# Nanobody replacements against a Streptomyces ACT domain-containing protein

The target was an ACT domain-containing protein from an unclassified Streptomyces, possibly one domain of it: MTLTRSDALPEVVTACHTLTVTVQDGGHALTRISATLNNLSVRALSYRASDGGGLAVCEIVVPVADSPRAQAKLLRCVDIVGLTARPARGLPVEPS

The starting nanobody, numbered sequentially along the chain, was: QVQLQESGGGLVQAGGSLRLSCKASGISLSSYDVTWYRQAPGKERELVALIEEDGDIFTVDSVKGRFTISRDNVQNTVYLEMNNLKPEDTAVYYCNANRRSTRAAYWGQGTQVTVSS

Predicted structure:
Amino acid sequence: MTLTRSDALPEVVTACHTLTVTVQDGGHALTRISATLNNLSVRALSYRASDGGGLAVCEIVVPVADSPRAQAKLLRCVDIVGLTARPARGLPVEPS
Amino acid sequence: QVQLQESGGGLVQAGGSLRLSCKASGISLSSYDVTWYRQAPGKERELVALIEEDGDIFTVDSVKGRFTISRDNVQNTVYLEMNNLKPEDTAVYYCNANRRSTRAAYWGQGTQVTVSS
């Protein structure tokens, strides 16, 4: 009668960091952020500009293994005025 | 068996210098991105310096010009040379190695750095 789950799991959870980036929104910031991260495994990205222009906030979720490189690359961007990083649980990948 | 062993920490007066070492066994650090982090009491662990597998280097602004990261592939060791130390540099320093292709990650146990005023 034992209900034993196999070793297979229905979804993959990878330890991740959430990087919160404050940027000057000059119309090219999102493009520059995307290009900066193009060889990294970005699991989620949200970009929210303020109504008055000027500053925007970008939240980027990357695996922990990529976090040091992601932070370094972002901190080299001239549009970035702030960056914080904190642990986050990885996001499930939905097939459809 | 993979091990990262930090050494070189200790007590030093403000303005002094230390060199931290992260020696690896069981892996070749030449294939890893190696990062020094630090954690002060009551604070979150923060990135200090990174050396990528290709040798590209990054150091956070708060320590730029004072700390230097380097790698010796013959000794399989990554160093953090710390000069002009300040009391706010007091923390446990951790070595971290990450391999991009496998997502393998290893941590050392940490070495205490204490800078007295």

All structures and outcomes here were computed, and none was confirmed by experiment.

## Step 1: p.Asp56Gln and p.Arg100Tyr

With p.Asp56Gln and p.Arg100Tyr, the prediction fell far behind the starting design, which remained the reference. In the binder's CDR2, Asp56 had formed a salt bridge with target Arg76, which neutral glutamine cannot reproduce. In CDR3, Arg100 had rested against target Arg69 despite their like charges. The variant had no reliable pose, so its contacts were unknown.

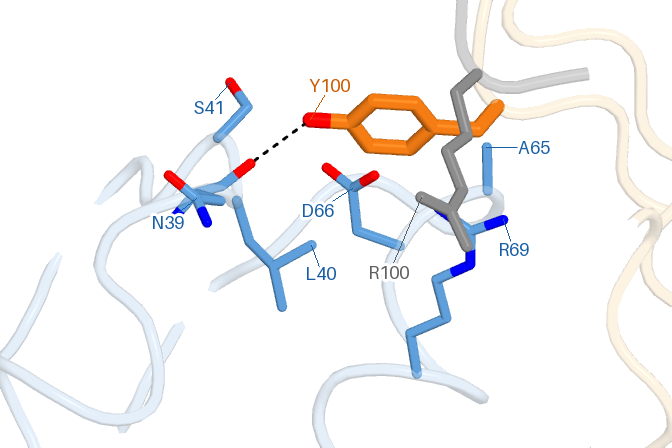
Replacement p.Arg100Tyr near target Asp66 and Arg69, with the old side chain gray, the new one orange and target residues blue. The close-ups each come from a single predicted structure, whose polar contacts are dashed; the description keeps to bonds found in a majority of the models.

## Step 2: p.Asp33Gly and p.Phe58Val

The pair p.Asp33Gly and p.Phe58Val came out far behind, with no dependable placement. Asp33 in CDR1 had made a salt bridge with target Arg69, while Phe58 in CDR2 had covered target Ala72 and Leu75. Losing either the charge or the broad ring could have been costly.

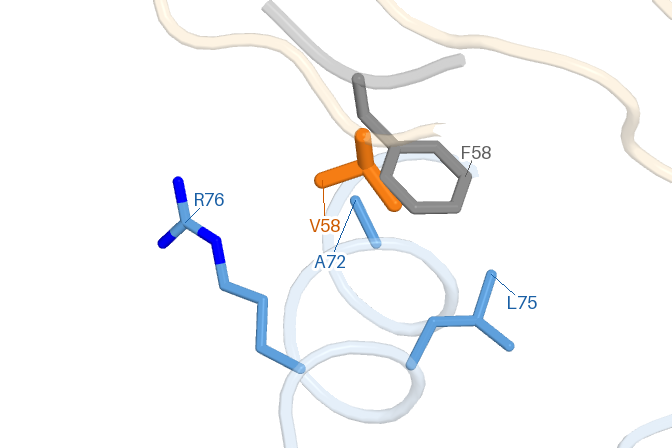
Replacement p.Phe58Val beside target Ala72, Leu75 and Arg76.

## Step 3: p.Leu50Asp and p.Arg100Phe

Combining p.Leu50Asp and p.Arg100Phe left the design far behind, its position unresolved. Leu50 in CDR2 had lain against target Pro68 and Arg69, where aspartate would put charge beside a nonpolar ring. Removing Arg100's like charge again brought no rescue.

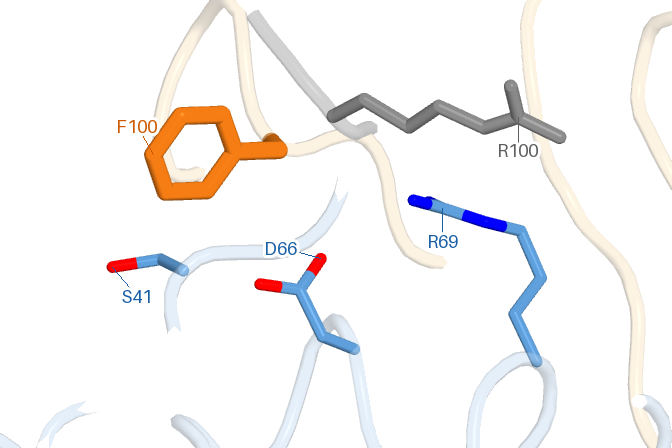
Replacement p.Arg100Phe, overlaid on the reference pose, near target Ser41, Asp66 and Arg69.

## Step 4: p.Leu50Ile and p.Phe58Leu

The variant carrying p.Leu50Ile and p.Phe58Leu finished far behind and could not be placed reliably. Both side chains stayed hydrophobic, suggesting that shape mattered along the target helix from Pro68 to Leu75.

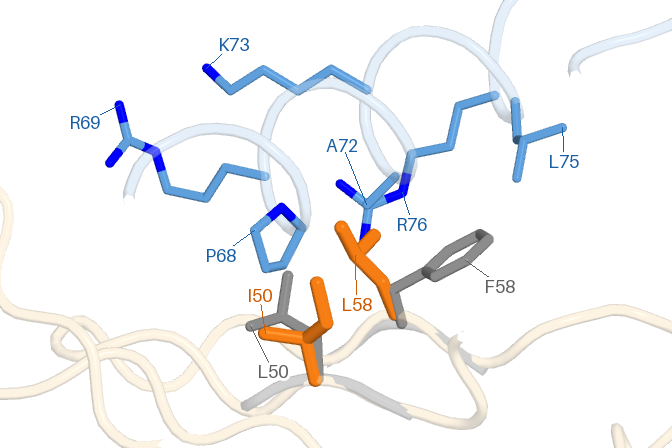
Replacements p.Leu50Ile and p.Phe58Leu, overlaid on the reference pose, beside target Pro68, Arg69, Ala72 and Leu75.

## Step 5: p.Arg99Asn and p.Arg103Gly

Together, p.Arg99Asn and p.Arg103Gly came out clearly ahead and became the reference. In CDR3, Arg99 had lacked a steady contact, whereas Arg103 had touched target Pro63 and formed a salt bridge with target Asp66. Both new residues only grazed target Ala65.

These contacts did not explain the gain. Shedding two positive charges may have suited a site containing target Arg69 and Arg76.

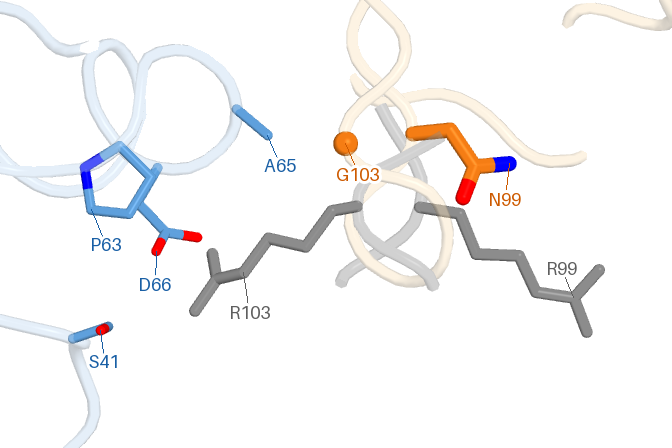
Replacements p.Arg99Asn and p.Arg103Gly near target Pro63, Ala65 and Asp66.

## Step 6: p.Glu53Asp and p.Ala105Asp

Adding p.Glu53Asp and p.Ala105Asp put the prediction far behind the new reference. Glu53 in CDR2 had no steady target partner, and Ala105 in CDR3 had only brushed target Val64. With no trustworthy pose, the cause was unclear.

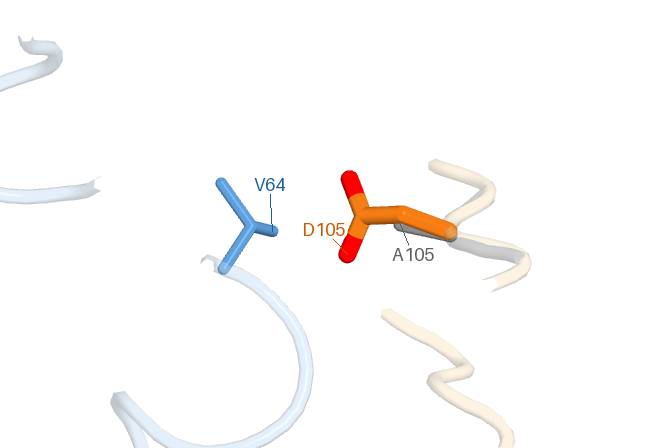
Replacement p.Ala105Asp, overlaid on the reference pose, beside target Val64.

## Step 7: p.Glu53Asp and p.Ser101Arg

Pairing p.Glu53Asp with p.Ser101Arg came out plainly behind, again without a secure placement. Neither Glu53 nor CDR3's Ser101 had consistently touched the target, so contacts offered no explanation. Suspicion fell on Asp53, shared with the previous step but never tested alone.

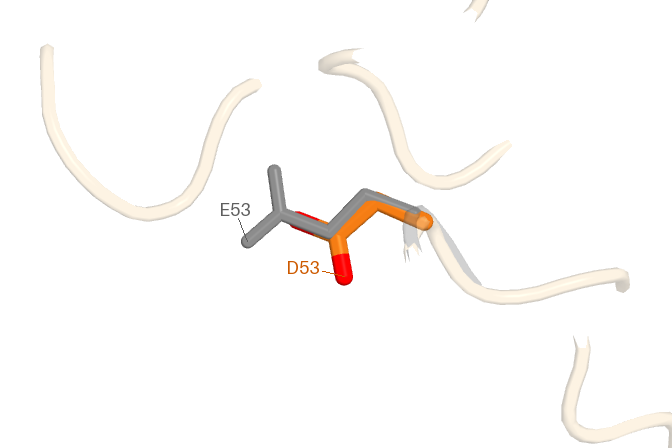
Replacement p.Glu53Asp, with no target residue near enough to draw.

## Step 8: p.Thr35Ile and p.Asn99Val

The prediction for p.Thr35Ile with p.Asn99Val landed far behind, and the pose was uncertain. Thr35 in CDR1 had sat against target Pro68, and Asn99 had skimmed target Ala65. Isoleucine may have crowded the proline, or valine may have reshaped CDR3.

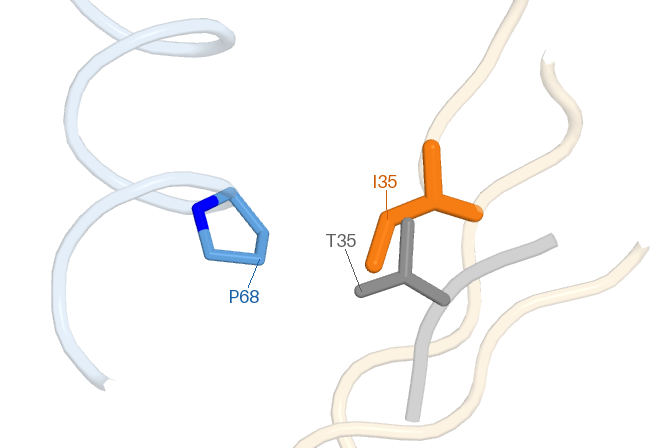
Replacement p.Thr35Ile beside target Pro68.

## Step 9: p.Thr35Phe and p.Phe58Tyr

With p.Thr35Phe and p.Phe58Tyr, the design trailed far behind and lacked a credible pose. A second enlargement of Thr35 again suggested limited room at target Pro68. Phe58 in this reference reached target Ala72, Leu75 and Arg76, a largely nonpolar patch that might not accommodate tyrosine's hydroxyl.

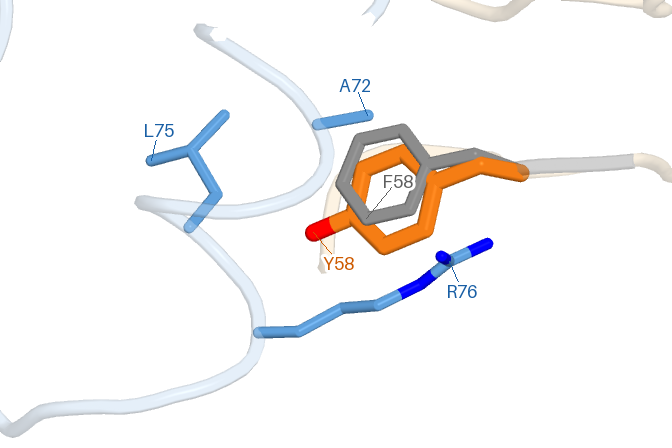
Replacement p.Phe58Tyr, overlaid on the reference pose, near target Ala72, Leu75 and Arg76.

## Step 10: p.Leu50Ala and p.Asn96Gln

Replacements p.Leu50Ala and p.Asn96Gln came out far behind, with no reliable arrangement. Alanine would leave a gap where Leu50 had met target Pro68 and Arg69. Asn96 in CDR3 had just reached the same proline, so its lengthening might also have contributed.

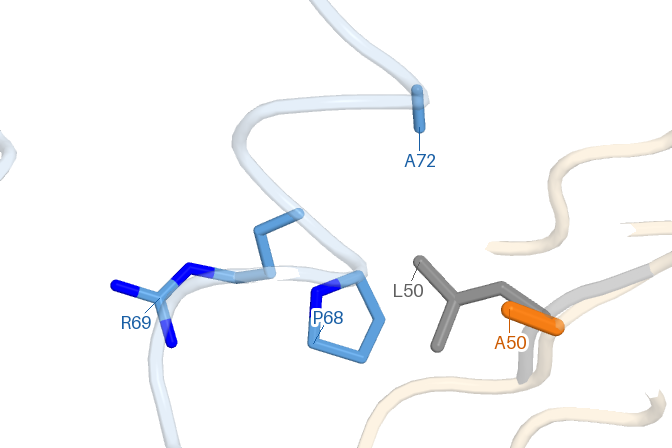
Replacement p.Leu50Ala, overlaid on the reference pose, near target Pro68, Arg69 and Ala72.

## Step 11: p.Phe58Met and p.Asn98Lys

Introducing p.Phe58Met and p.Asn98Lys dropped the prediction far behind and left the pose in doubt. Flexible methionine lacks the flat face Phe58 had offered the target helix. In CDR3, Asn98 had nestled against target Ala65, perhaps a poor setting for a long, charged lysine.

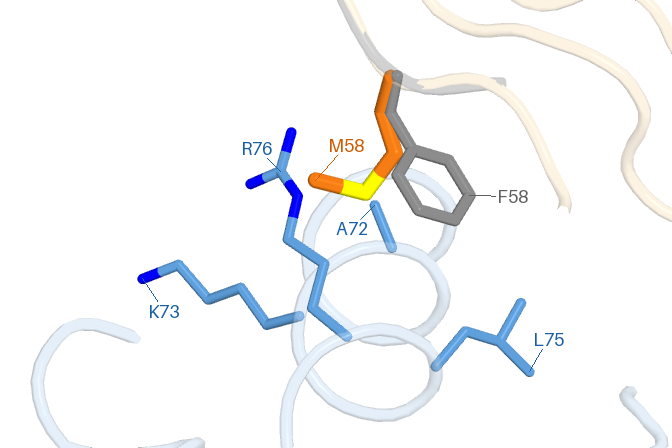
Replacement p.Phe58Met, overlaid on the reference pose, near target Ala72, Leu75 and Arg76.

## Step 12: p.Phe58Trp and p.Asn98Ala

The combination of p.Phe58Trp and p.Asn98Ala ended plainly behind, without a firm placement. Tryptophan kept an aromatic face but may have been too large over target Ala72, while alanine may have offered target Ala65 too little surface.

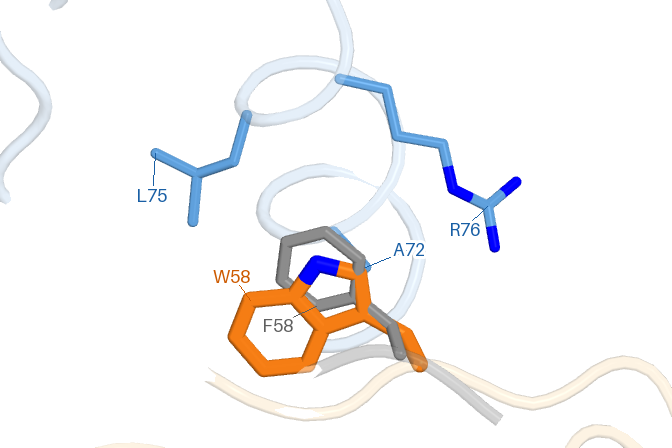
Replacement p.Phe58Trp beside target Ala72, Leu75 and Arg76.

## Step 13: p.Glu52Leu and p.Phe58Trp

When p.Glu52Leu accompanied p.Phe58Trp, the design came out far behind, its position unsettled. Glu52 in CDR2 had lain against target Arg69. Even without a salt bridge, its negative charge may have complemented that arginine as leucine could not.

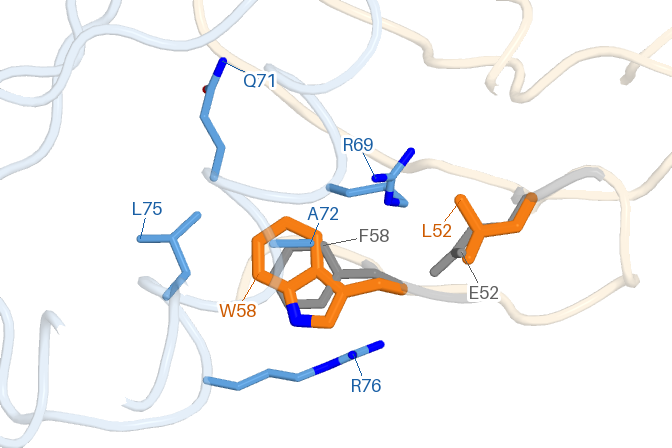
Replacements p.Glu52Leu and p.Phe58Trp, overlaid on the reference pose, near target Arg69, Ala72, Leu75 and Arg76.

## Step 14: p.Asn98Trp and p.Ala105Ile

Making p.Asn98Trp and p.Ala105Ile sent the prediction far behind, with no convincing pose. The original residues had met target Ala65 and, lightly, Val64. Those neighbors are nonpolar, but the added hydrophobic bulk may not have fitted.

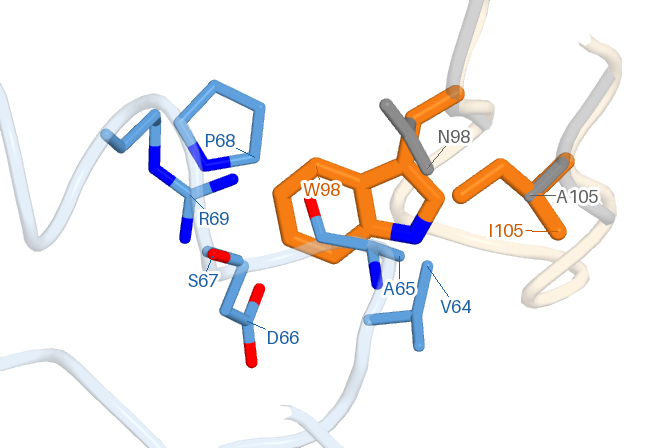
Replacements p.Asn98Trp and p.Ala105Ile, overlaid on the reference pose, near target Val64, Ala65 and Pro68.

## Step 15: p.Glu52Trp and p.Ile57Asp

The design with p.Glu52Trp and p.Ile57Asp fell far behind and could not be positioned confidently. It again removed the acid beside target Arg69. Ile57 in CDR2 had hydrogen-bonded to target Arg76 through its backbone, so any harm from aspartate was probably indirect.

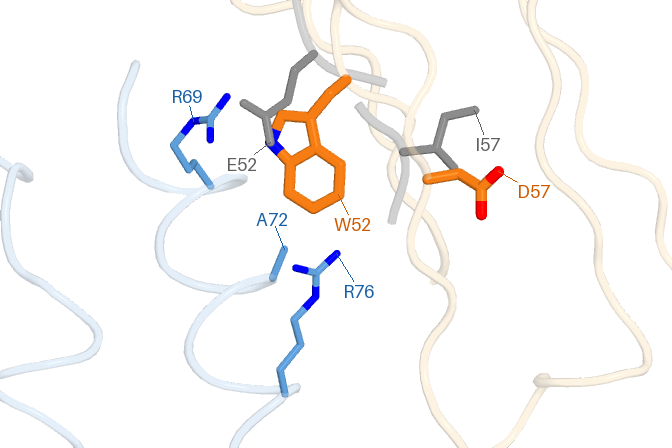
Replacements p.Glu52Trp and p.Ile57Asp near target Arg69, Ala72 and Arg76.

## Step 16: p.Asn98Thr and p.Ala105Asp

Combining p.Asn98Thr and p.Ala105Asp brought the prediction far ahead, and both were kept. Thr98 preserved the contact with target Ala65, and Asp105 pressed against target Val64, which alanine had only brushed. Ile57's backbone hydrogen bond to target Arg76 disappeared.

Compact, branched threonine may have fitted better than asparagine, lysine, alanine or tryptophan. Asp105 had also appeared in step 6, so its worth seemed to depend on the accompanying replacement, and neither change could claim the gain alone.

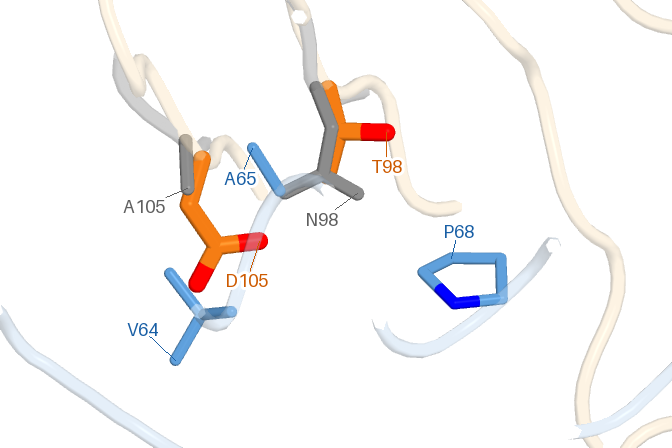
Replacements p.Asn98Thr and p.Ala105Asp near target Val64, Ala65 and Pro68.

## The final design

The best design carried p.Asn98Thr, p.Arg99Asn, p.Arg103Gly and p.Ala105Asp, all in CDR3. It came out far ahead of the start, with a moderately confident predicted interface.

Its sequence was: QVQLQESGGGLVQAGGSLRLSCKASGISLSSYDVTWYRQAPGKERELVALIEEDGDIFTVDSVKGRFTISRDNVQNTVYLEMNNLKPEDTAVYYCNATNRSTGADYWGQGTQVTVSS

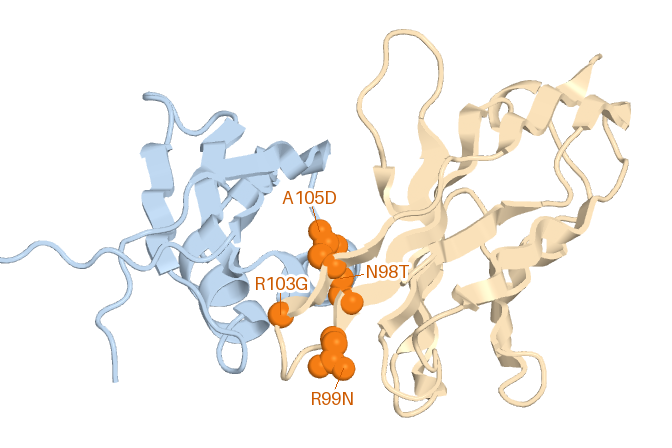
The whole final complex, with the target pale blue, the binder pale orange and side chains differing from the start as orange spheres.

## What the target wants from a binder

The predictions favored a close fit along the target's helical surface from Val64 to Arg76. Binder Thr35, Leu47 and Leu50 gathered around target Pro68, and Phe58 covered target Ala72, Leu75 and Arg76. Target Arg69 took a salt bridge from Asp33 and contacts from Leu50, Glu52 and Arg100. In the framework, Tyr37 hydrogen-bonded to target Gln71, which Leu47 also touched, and Glu44 met target Thr84.

The favored binder kept acids at 33 and 52, a small residue at 35, leucine at 50 and phenylalanine at 58. Its CDR3 carried less positive charge, with compact Thr98 and Asp105 against target Ala65 and Val64. The predictions argued against bulk at 35 or 98, aromatics at 100, and even conservative replacements at 50, 53 or 58. Because every replacement came with a partner, these preferences for single positions remain inferences.